Q: The target is a phage tail assembly protein, and the binder is a 91-residue minibinder.

Target sequence: MSASFDITRVNDNEYRVRTEAEGQSVESLFRMNPDLQGRLGGPEADEVAVVEATARFLSRHQSVIDFPPMIDLEDILATYDDAPEQIQRLLADDSPGA

Starting binder sequence: MSYREEYEEIYEEMVRKFRKGGREELVEEAERIYEYYVGRESKDAFFNFLQYMKYLMYKYEEDEEFRRFKREAEKRMREILRRYFRKEGRQ

Computed backbone of the complex, before any changes:
């Protein structure tokens, strides 16, 4: 609920997502297909914002402590039918007045 | 059940390559992960299992043959994830 994600781009399409939840630190490498990332955020969306919304979506399905050490956006979208819609809602909530 | 046979082929080939490469620590880790996750019947556990398989392949030293295997395996695993939500209604 109060999870904070520290996101750093480490390569093209690869982001290190580090979080601290209740005194524990977890780190995952998110691999973000650029076409899918662009579809979720649109032409003006911040790449990091899309990664953050994706991580926040996954945290609704499982505890951050259980995140695997590597996560692919394509696999999230293949697994959860409502992921595009929910990630886009999270992007809108991140913007005041959206 | 049919998705089990498909990912088991990928898993067995991955382990075979780890053994050929002398990476017994990766073989042991793969067997522990398989035993822990395969008996669980949840969507999230299955998703995590396949991400861990990708991670193990990521830790292996790359060569041309393994890189090709990894690319094909990742593509096949994504197809398995898509079919996991579709019940066996089309035969």
């Amino acid at each position: 609920m109060s999870a904070s994600f520290d996101i750093t781009r480490v390569n093209d399409n690869e982001y290190r997502v580090r979080t601290e939840a209740e005194g524990q630190s977890v780190e995952s490498l998110f691999r973000m297909n650029p076409d899918l990332q662009g579809r979720l955020g649109g032409p003006e969306a911040d790449e990091v914002a899309v990664v953050e919304a994706t991580a926040r979506f996954l945290s609704r399905h499982q505890s951050v402590i259980d995140f695997p050490p590597m996560i692919d956006l394509e696999d999230i979208l293949a697994t959860y039918d409502d992921a595009p819609e929910q990630i886009q809602r999270l992007l809108a909530d991140d913007s005041p007045g959206a | 059940m049919s998705y089990r046979e498909e990912y088991e082929e990928i898993y067995e080939e991955m382990v075979r390559k780890f053994r050929k490469g002398g990476r017994e620590e990766l073989v042991e880790e793969a067997e522990r992960i398989y035993e822990y996750y395969v008996g669980r019947e949840s969507k999230d556990a299955f998703f995590n299992f396949l991400q861990y398989m990708k991670y193990l392949m990521y830790k292996y030293e790359e060569d041309e043959e393994f890189r090709r295997f990894k690319r094909e395996a990742e593509k096949r695993m994504r197809e398995i994830l898509r079919r996991y939500f579709r019940k066996e209604g089309r035969q």

Every structure and every binding outcome discussed here is computed by a prediction model; none is measured in an experiment. The starting design is the first parent. How would Y55→Q/E74→R change the binder's engagement with the target?

A: It is predicted to weaken engagement. Y55, on the binder's helix 3, rests against the target's P69 and M70, and Q55 hardly reaches them. E74, on helix 4, forms a salt bridge with the target's R31, and R74 loses it. A likely reason is charge: an arginine facing an arginine repels where a glutamate attracts. The two swaps come together, so their shares can't be separated. The parent stays.

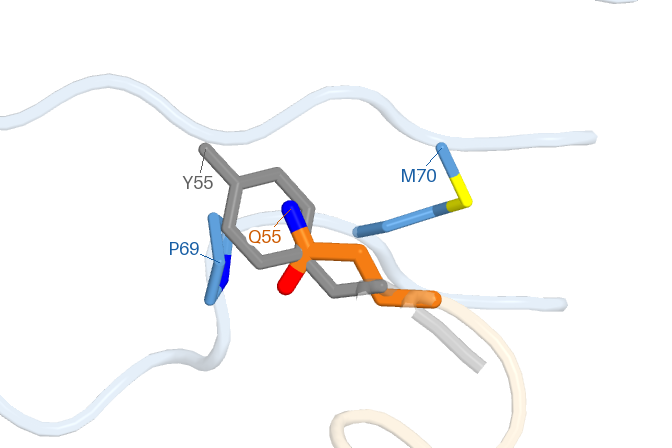
Close-up of Y55→Q near the target's P69 and M70, with the old side chain gray, the new one orange and the target's residues blue. Each close-up shows one of several predicted models, with close polar atoms joined by dashes; the discussion ignores those that don't recur across predictions.

Q: Rate Y7→K/E65→R: helps, hurts, or neutral?

A: Neutral, by prediction. Y7 on helix 1 and E65 on helix 4 have no lasting contact with the target, and neither do their replacements. That probably explains the flat result, even though both swaps add positive charge. The binder's F47 and L50 pick up small contacts with the target's Y80 and D75, without a visible payoff. The parent stays.

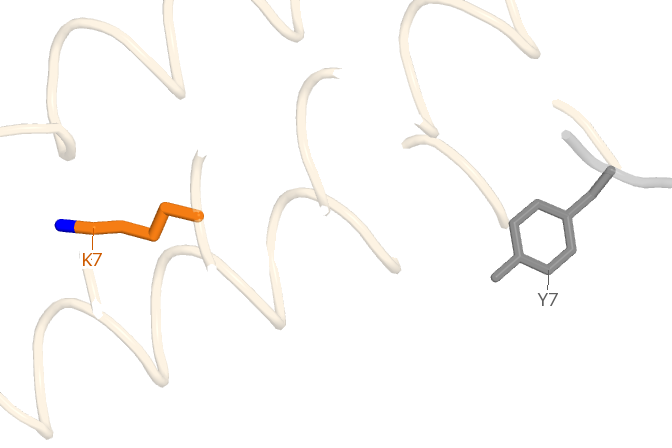
Close-up of Y7→K, with the old binder laid onto the new pose and no target residue close enough to be drawn.

Q: What would you expect if N48→W/E74→Q were applied to the binder and then tested against the target?

A: Expect weaker binding, likely. N48, on helix 3, hydrogen-bonds to the target's Q62 and touches its P68. W48 keeps that hydrogen bond and spreads over L58, Q62, F67, P68 and I71, so it gains contact and still the round loses. Meanwhile Q74 no longer pairs with the target's R31, and the binder's Q51 loses its packing on D75. Perhaps the bulky tryptophan disturbs its neighbours, but the contacts don't settle it. The parent stays.

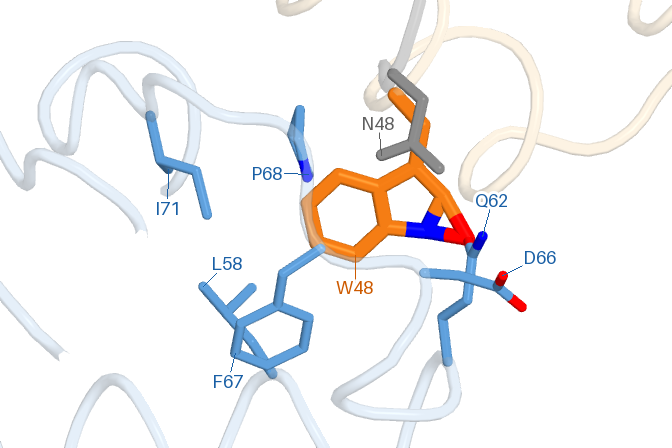
Close-up of N48→W with the target's L58, Q62, D66, F67, P68 and I71.

Q: Up, down, or flat: predicted binding after D44→I/K54→V?

A: Down, by a wide margin. Both positions are on helix 3. D44 hydrogen-bonds to the target's Y80; I44 can't, and leans on Q62 instead. K54 makes salt bridges with the target's D72 and D75, and V54 makes none. The likely problem is that two charged side chains give way to greasy ones where the target offers polar and acidic partners. The binder's R78 moves in on D72 and D75, which doesn't rescue the design. The parent stays.

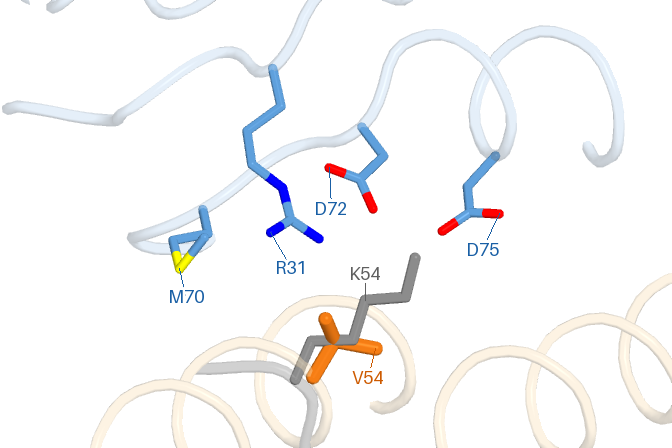
Close-up of K54→V with the target's R31, M70, D72 and D75.

Q: I need a binder predicted to be at least as good as the parent. Does the R78→D/L81→F variant clear that bar?

A: Yes, it matches it. On helix 4, R78 forms a salt bridge with the target's E74, and L81 packs against D75. D78 and F81 both lose touch with the target, yet the predicted ranking holds. This suggests that the edge formed by helix 4 matters less than helix 3, at least in this parent. The binder's L50 gains a contact with D75, which may offset a little. A match isn't a gain, so the parent stays.

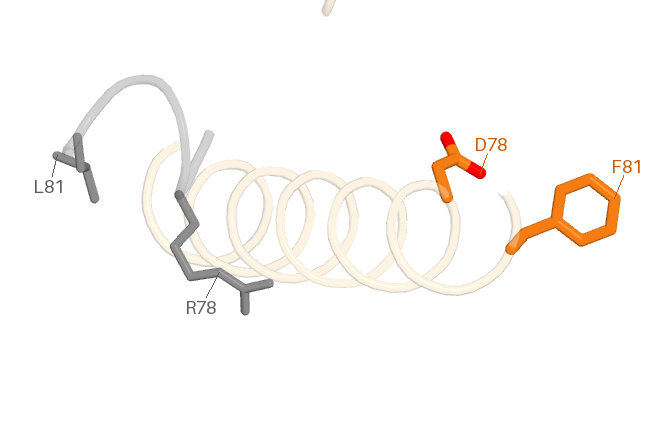
Close-up of R78→D/L81→F, with the old binder laid onto the new pose and no target residue close enough to be drawn.

Q: How would E74→Q/L81→A change the binder's engagement with the target?

A: It is predicted to leave engagement about unchanged. Q74 gives up the salt bridge with the target's R31, while the smaller A81 trades D75 for A78. The binder's F47 and L50 also gain contacts, with Y80 and D75. So losing the E74 salt bridge appears tolerable here, perhaps because those small gains make up for it. The parent stays.

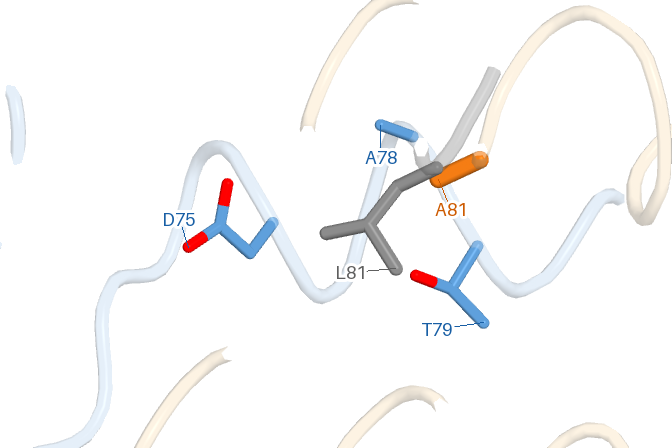
Close-up of L81→A with the target's D75, A78 and T79.

Q: Rate Y52→G/K54→R: helps, hurts, or neutral?

A: Hurts, and badly, in the prediction. Y52, on helix 3, lies against the target's P68 and P69; G52 has no side chain to do so. R54 keeps the positive charge, both salt bridges to D72 and D75, and even adds packing on M70. Since position 54 keeps its contacts, the missing tyrosine is the likelier culprit, though glycine's flexibility within a helix may also cost something. The parent stays.

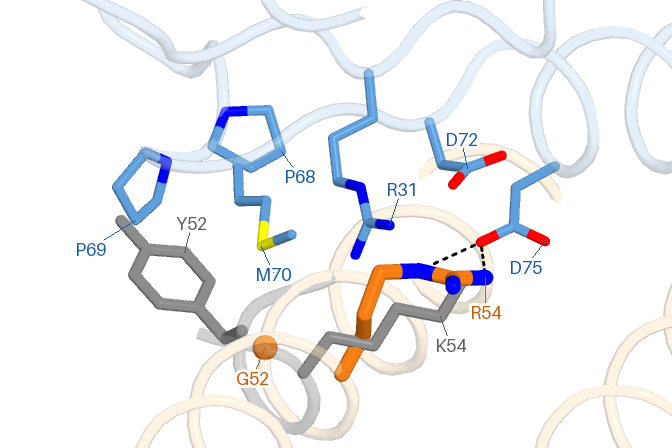
Close-up of Y52→G/K54→R with the target's R31, P68, P69, M70, D72 and D75.

Q: What would you expect if F47→Y/N48→S were applied to the binder and then tested against the target?

A: Expect much weaker binding, likely. F47 sits on helix 3 against the target's L58, D75, I76 and T79, next to N48 with its hydrogen bond to Q62. With both swapped, the model can't place the binder on the target with any certainty, so there are no new contacts to interpret. One plausible reason is that tyrosine brings a polar hydroxyl to a largely greasy spot, while serine is shorter than asparagine. The parent stays.

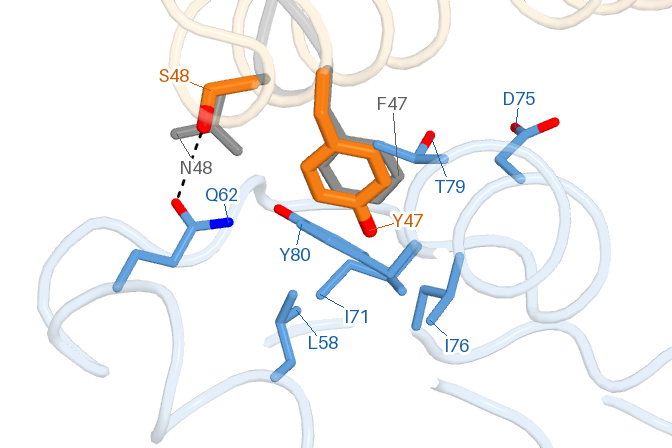
Close-up of F47→Y/N48→S with the target's L58, Q62, I71, D75, I76, T79 and Y80.

Q: Up, down, or flat: predicted binding after N48→M/R78→D?

A: Down. M48 still touches the target's Q62 and P68 but can't use its side chain to hydrogen-bond with Q62. D78 loses the salt bridge with the target's E74, as it did alongside L81→F, where binding held level. That points to N48→M as the likelier cause, without proving it, because the partner swap differs. The parent stays.

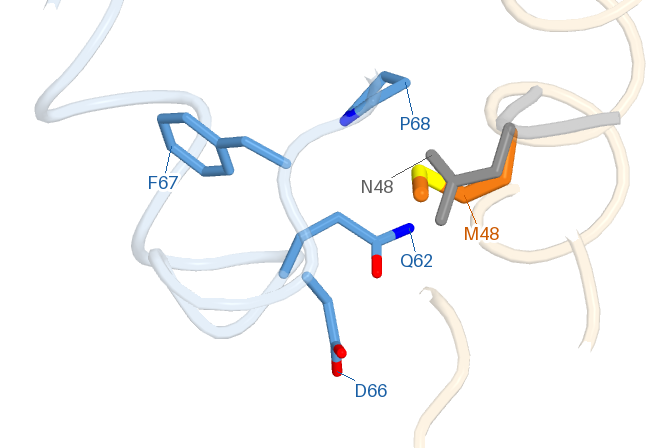
Close-up of N48→M with the target's Q62, D66, F67 and P68.

Q: I need a binder predicted to be at least as good as the parent. Does the D44→E/R86→K variant clear that bar?

A: Yes, and surpasses it. E44 keeps the hydrogen bond to the target's Y80 and, being longer, also reaches H61 and Q62. R86, in the loop after helix 4, has no lasting contact, whereas K86 forms a salt bridge with the target's D81. Both changes add contacts, so credit can't be assigned to either alone. D44→E/R86→K is carried forward, and this variant becomes the parent.

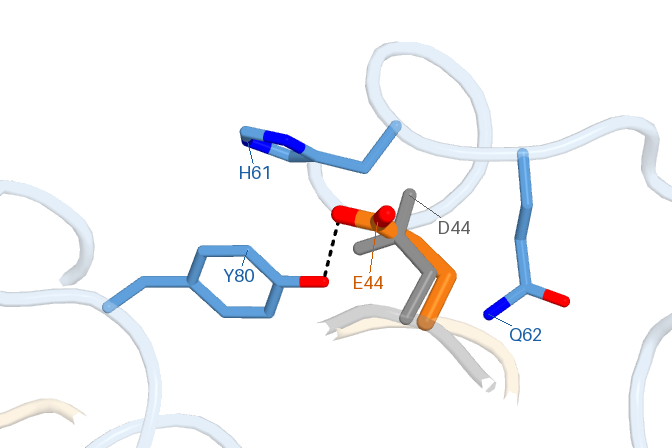
Close-up of D44→E with the target's H61, Q62 and Y80.

Q: How would adding L50→I/E62→G to this new parent change the binder's engagement with the target?

A: It is predicted to strengthen engagement. The contacts don't explain why: I50, on helix 3, only comes near the target's D75, and position 62, in the loop between helices 3 and 4, touches nothing before or after. An effect on the binder's own shape is possible but not shown. Both swaps are carried forward, so the parent now holds D44→E, R86→K, L50→I and E62→G.

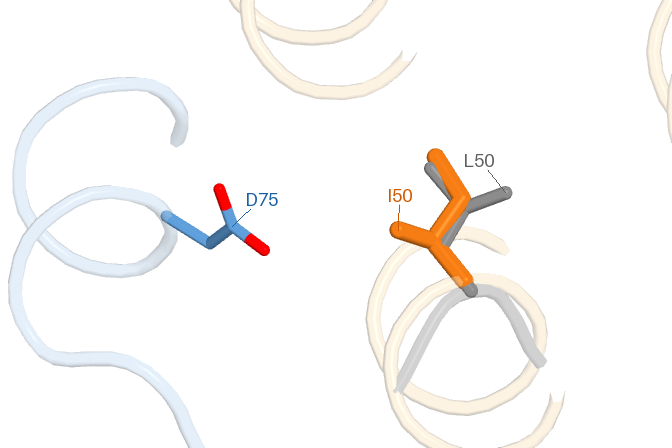
Close-up of L50→I with the target's D75.

Q: Rate K43→E/E74→Q: helps, hurts, or neutral?

A: Hurts, and badly, by prediction. K43, on helix 3, packs on the target's T79 and Y80; E43 hardly meets T79. Q74 again drops the salt bridge with R31. The whole binder shifts on the target, and E44 loses both H61 and Y80. Reversing the charge at 43 probably suits this acid-rich surface poorly, but the shift makes blame hard to assign. The parent stays.

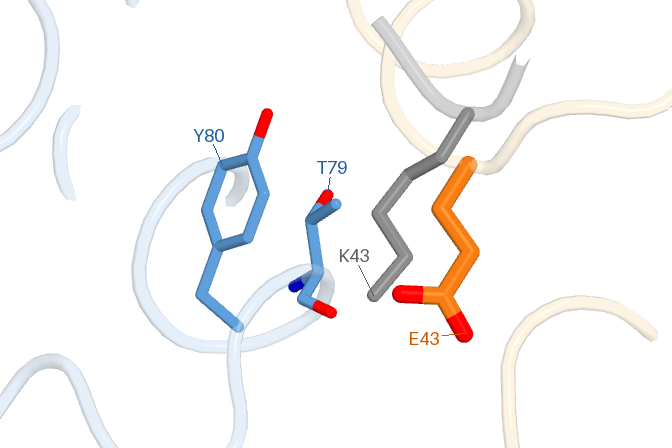
Close-up of K43→E with the target's T79 and Y80.

Q: What would you expect if Y58→S/K87→R were applied to the binder and then tested against the target?

A: Expect weaker binding, probably. In this parent, Y58 on helix 3 hydrogen-bonds to the target's E14 and packs on E14, L29 and M70. S58 keeps only M70, most likely because it is so much smaller. K87, in the tail loop, scarcely meets D81 to begin with, and R87 doesn't improve on it. E44's bond to Y80 and K86's salt bridge to D81 also vanish. The parent stays.

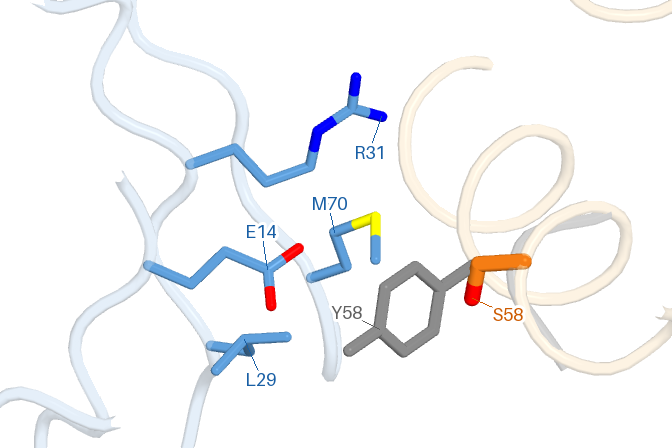
Close-up of Y58→S with the target's E14, L29, R31 and M70.

Q: Up, down, or flat: predicted binding after K54→M/K86→R?

A: Down, steeply. M54 is uncharged, so the salt bridges with the target's D72 and D75 go, leaving a faint touch on M70. R86 keeps its charge but loses every contact K86 had, including the salt bridge with D81. Losing charge pairing at both sites is a likely cause, with the shares unknown. The parent stays.

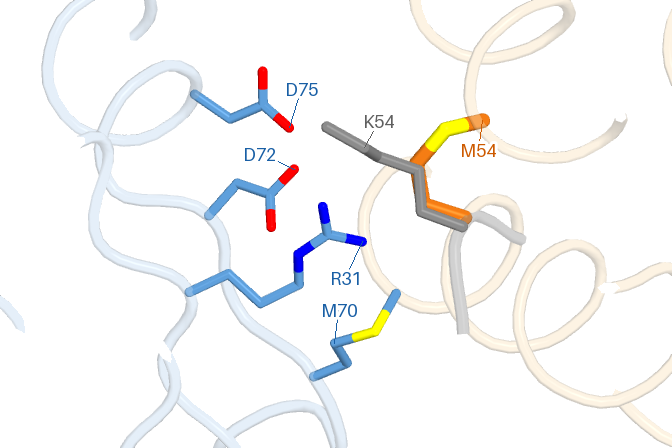
Close-up of K54→M with the target's R31, M70, D72 and D75.

Q: I need a binder predicted to be at least as good as the parent. Does the N48→F/Y58→D variant clear that bar?

A: No, it falls far short. F48 still packs on the target's Q62 and P68 but can't make N48's side-chain hydrogen bonds to Q62 and the backbone of D66. D58 loses E14, L29 and M70 and only approaches R31. A negative aspartate near the target's E14 is probably unwelcome too. The parent stays.

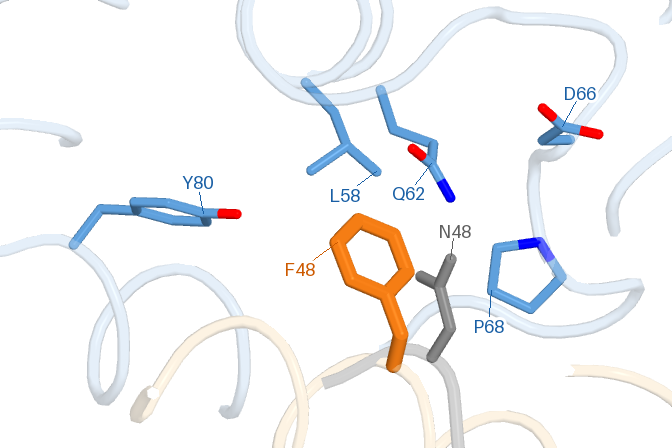
Close-up of N48→F with the target's L58, Q62, D66, P68 and Y80.

Q: How would E74→Q/F85→T change the binder's engagement with the target?

A: It is predicted to weaken engagement. T85, on helix 4, still packs on the target's T79 and gains a hydrogen bond to the backbone of A78, so the loss isn't obvious there. Q74 gives up the salt bridge with R31, and K86's with D81 disappears as well. Less charge pairing is a reasonable guess at the cause. The parent stays.

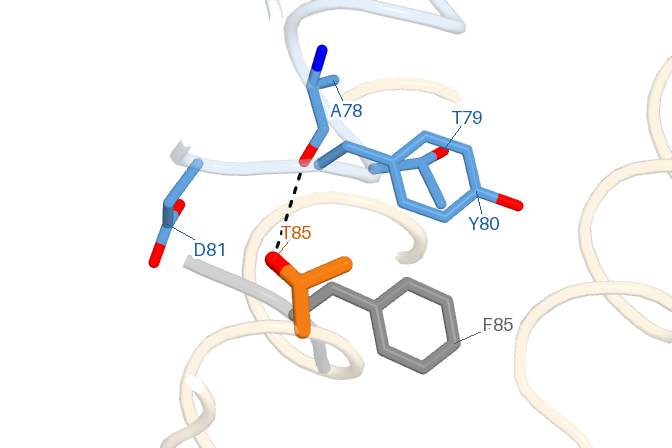
Close-up of F85→T with the target's A78, T79, Y80 and D81.

Q: Rate E74→M/R78→N: helps, hurts, or neutral?

A: Hurts, and badly, in the prediction. Both swaps remove charge from helix 4: M74 can't pair with the target's R31, nor N78 with the target's E74. K86's salt bridge with D81 and E44's hydrogen bond to Y80 go too. Losing several polar links together probably matters more than losing one. The parent stays.

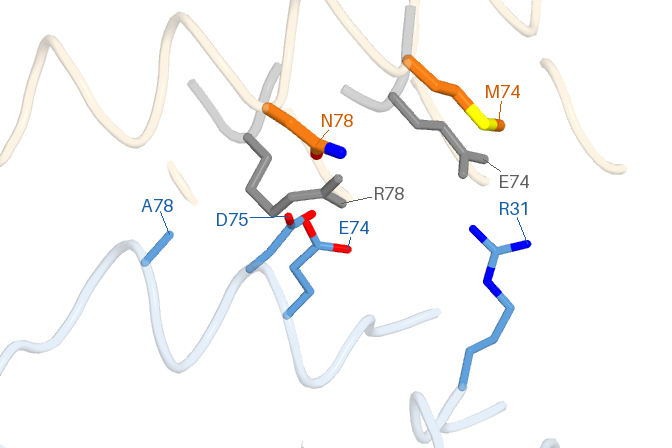
Close-up of E74→M/R78→N with the target's R31, E74, D75 and A78.

Q: What would you expect if E44→L/Q51→L were applied to the binder and then tested against the target?

A: Expect much weaker binding, likely. L51 still packs on the target's P68, I71 and D75, but Q51's hydrogen bonds to D75 and the backbone of D72 are gone. L44 likewise loses Y80. Greasy contact alone seems a poor substitute for these polar links. The parent stays.

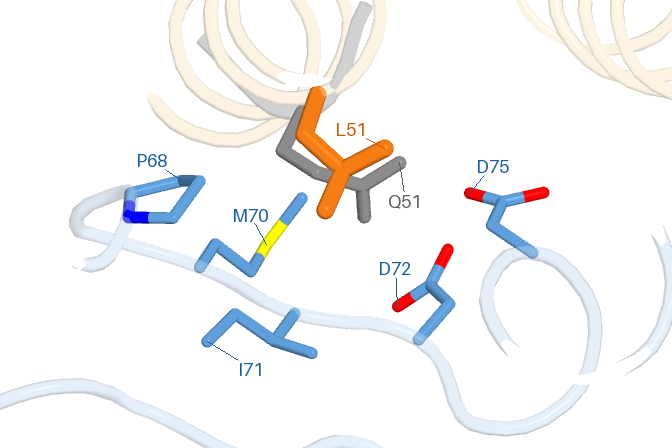
Close-up of Q51→L with the target's P68, M70, I71, D72 and D75.

Q: Up, down, or flat: predicted binding after Q51→T/Y58→F?

A: Down, by a wide margin. T51 is shorter and keeps only P68. F58 still packs on the target's L29 and M70 but, lacking the hydroxyl, loses its hydrogen bond to E14. Lost reach and lost polarity both plausibly contribute. The parent stays.

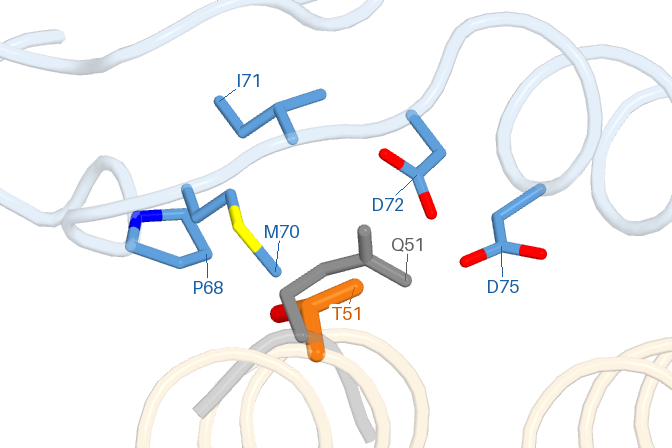
Close-up of Q51→T with the target's P68, M70, I71, D72 and D75.

Q: Which design ends up best?

A: The parent carrying D44→E, R86→K, L50→I and E62→G, predicted to bind far better than the starting design.

Final binder sequence: MSYREEYEEIYEEMVRKFRKGGREELVEEAERIYEYYVGRESKEAFFNFIQYMKYLMYKYEGDEEFRRFKREAEKRMREILRRYFKKEGRQ

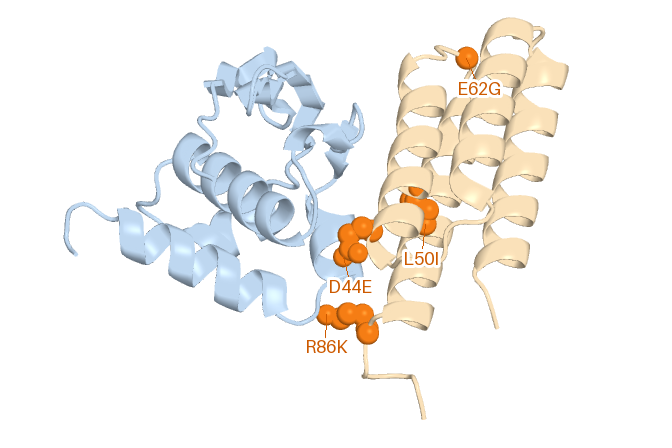
The whole final complex, with the target pale blue, the binder pale orange, and the side chains that differ from the start shown as orange spheres.

Q: So what does this target want from a binder?

A: The predictions favor a helix 3 that mixes aromatic and polar side chains. Y52, Y55 and Y58 cover the target's P68, P69, M70 and L29, and every swap tried there sits in a losing round. F47 fills the patch around L58 and I76, though its one test was shared with N48.

Between them, polar side chains look valuable. N48 and Q51 do best as they are: larger, greasier or shorter replacements all lose, even when some packing survives. At 44, an acid that reaches Y80 is favored, the longer glutamate appears in a winning pair, and isoleucine and leucine appear in heavy losses.

Charge should complement the target. K54 faces D72 and D75, and uncharged replacements fare badly; arginine keeps the salt bridges, but its only test was clouded by Y52→G. A lysine at 86 can reach D81, and a positive residue at 43 looks safer than a negative one.

Helix 4 is more forgiving. E74 and R78 pair with the target's R31 and E74, yet some swaps there are predicted neutral in the starting design, while removing both charges together accompanies a large loss. Avoid trading polar contacts for grease, shrinking the tyrosines, or placing like charges face to face. Since nearly all these swaps came in pairs, treat each lesson as a lead, not a proof.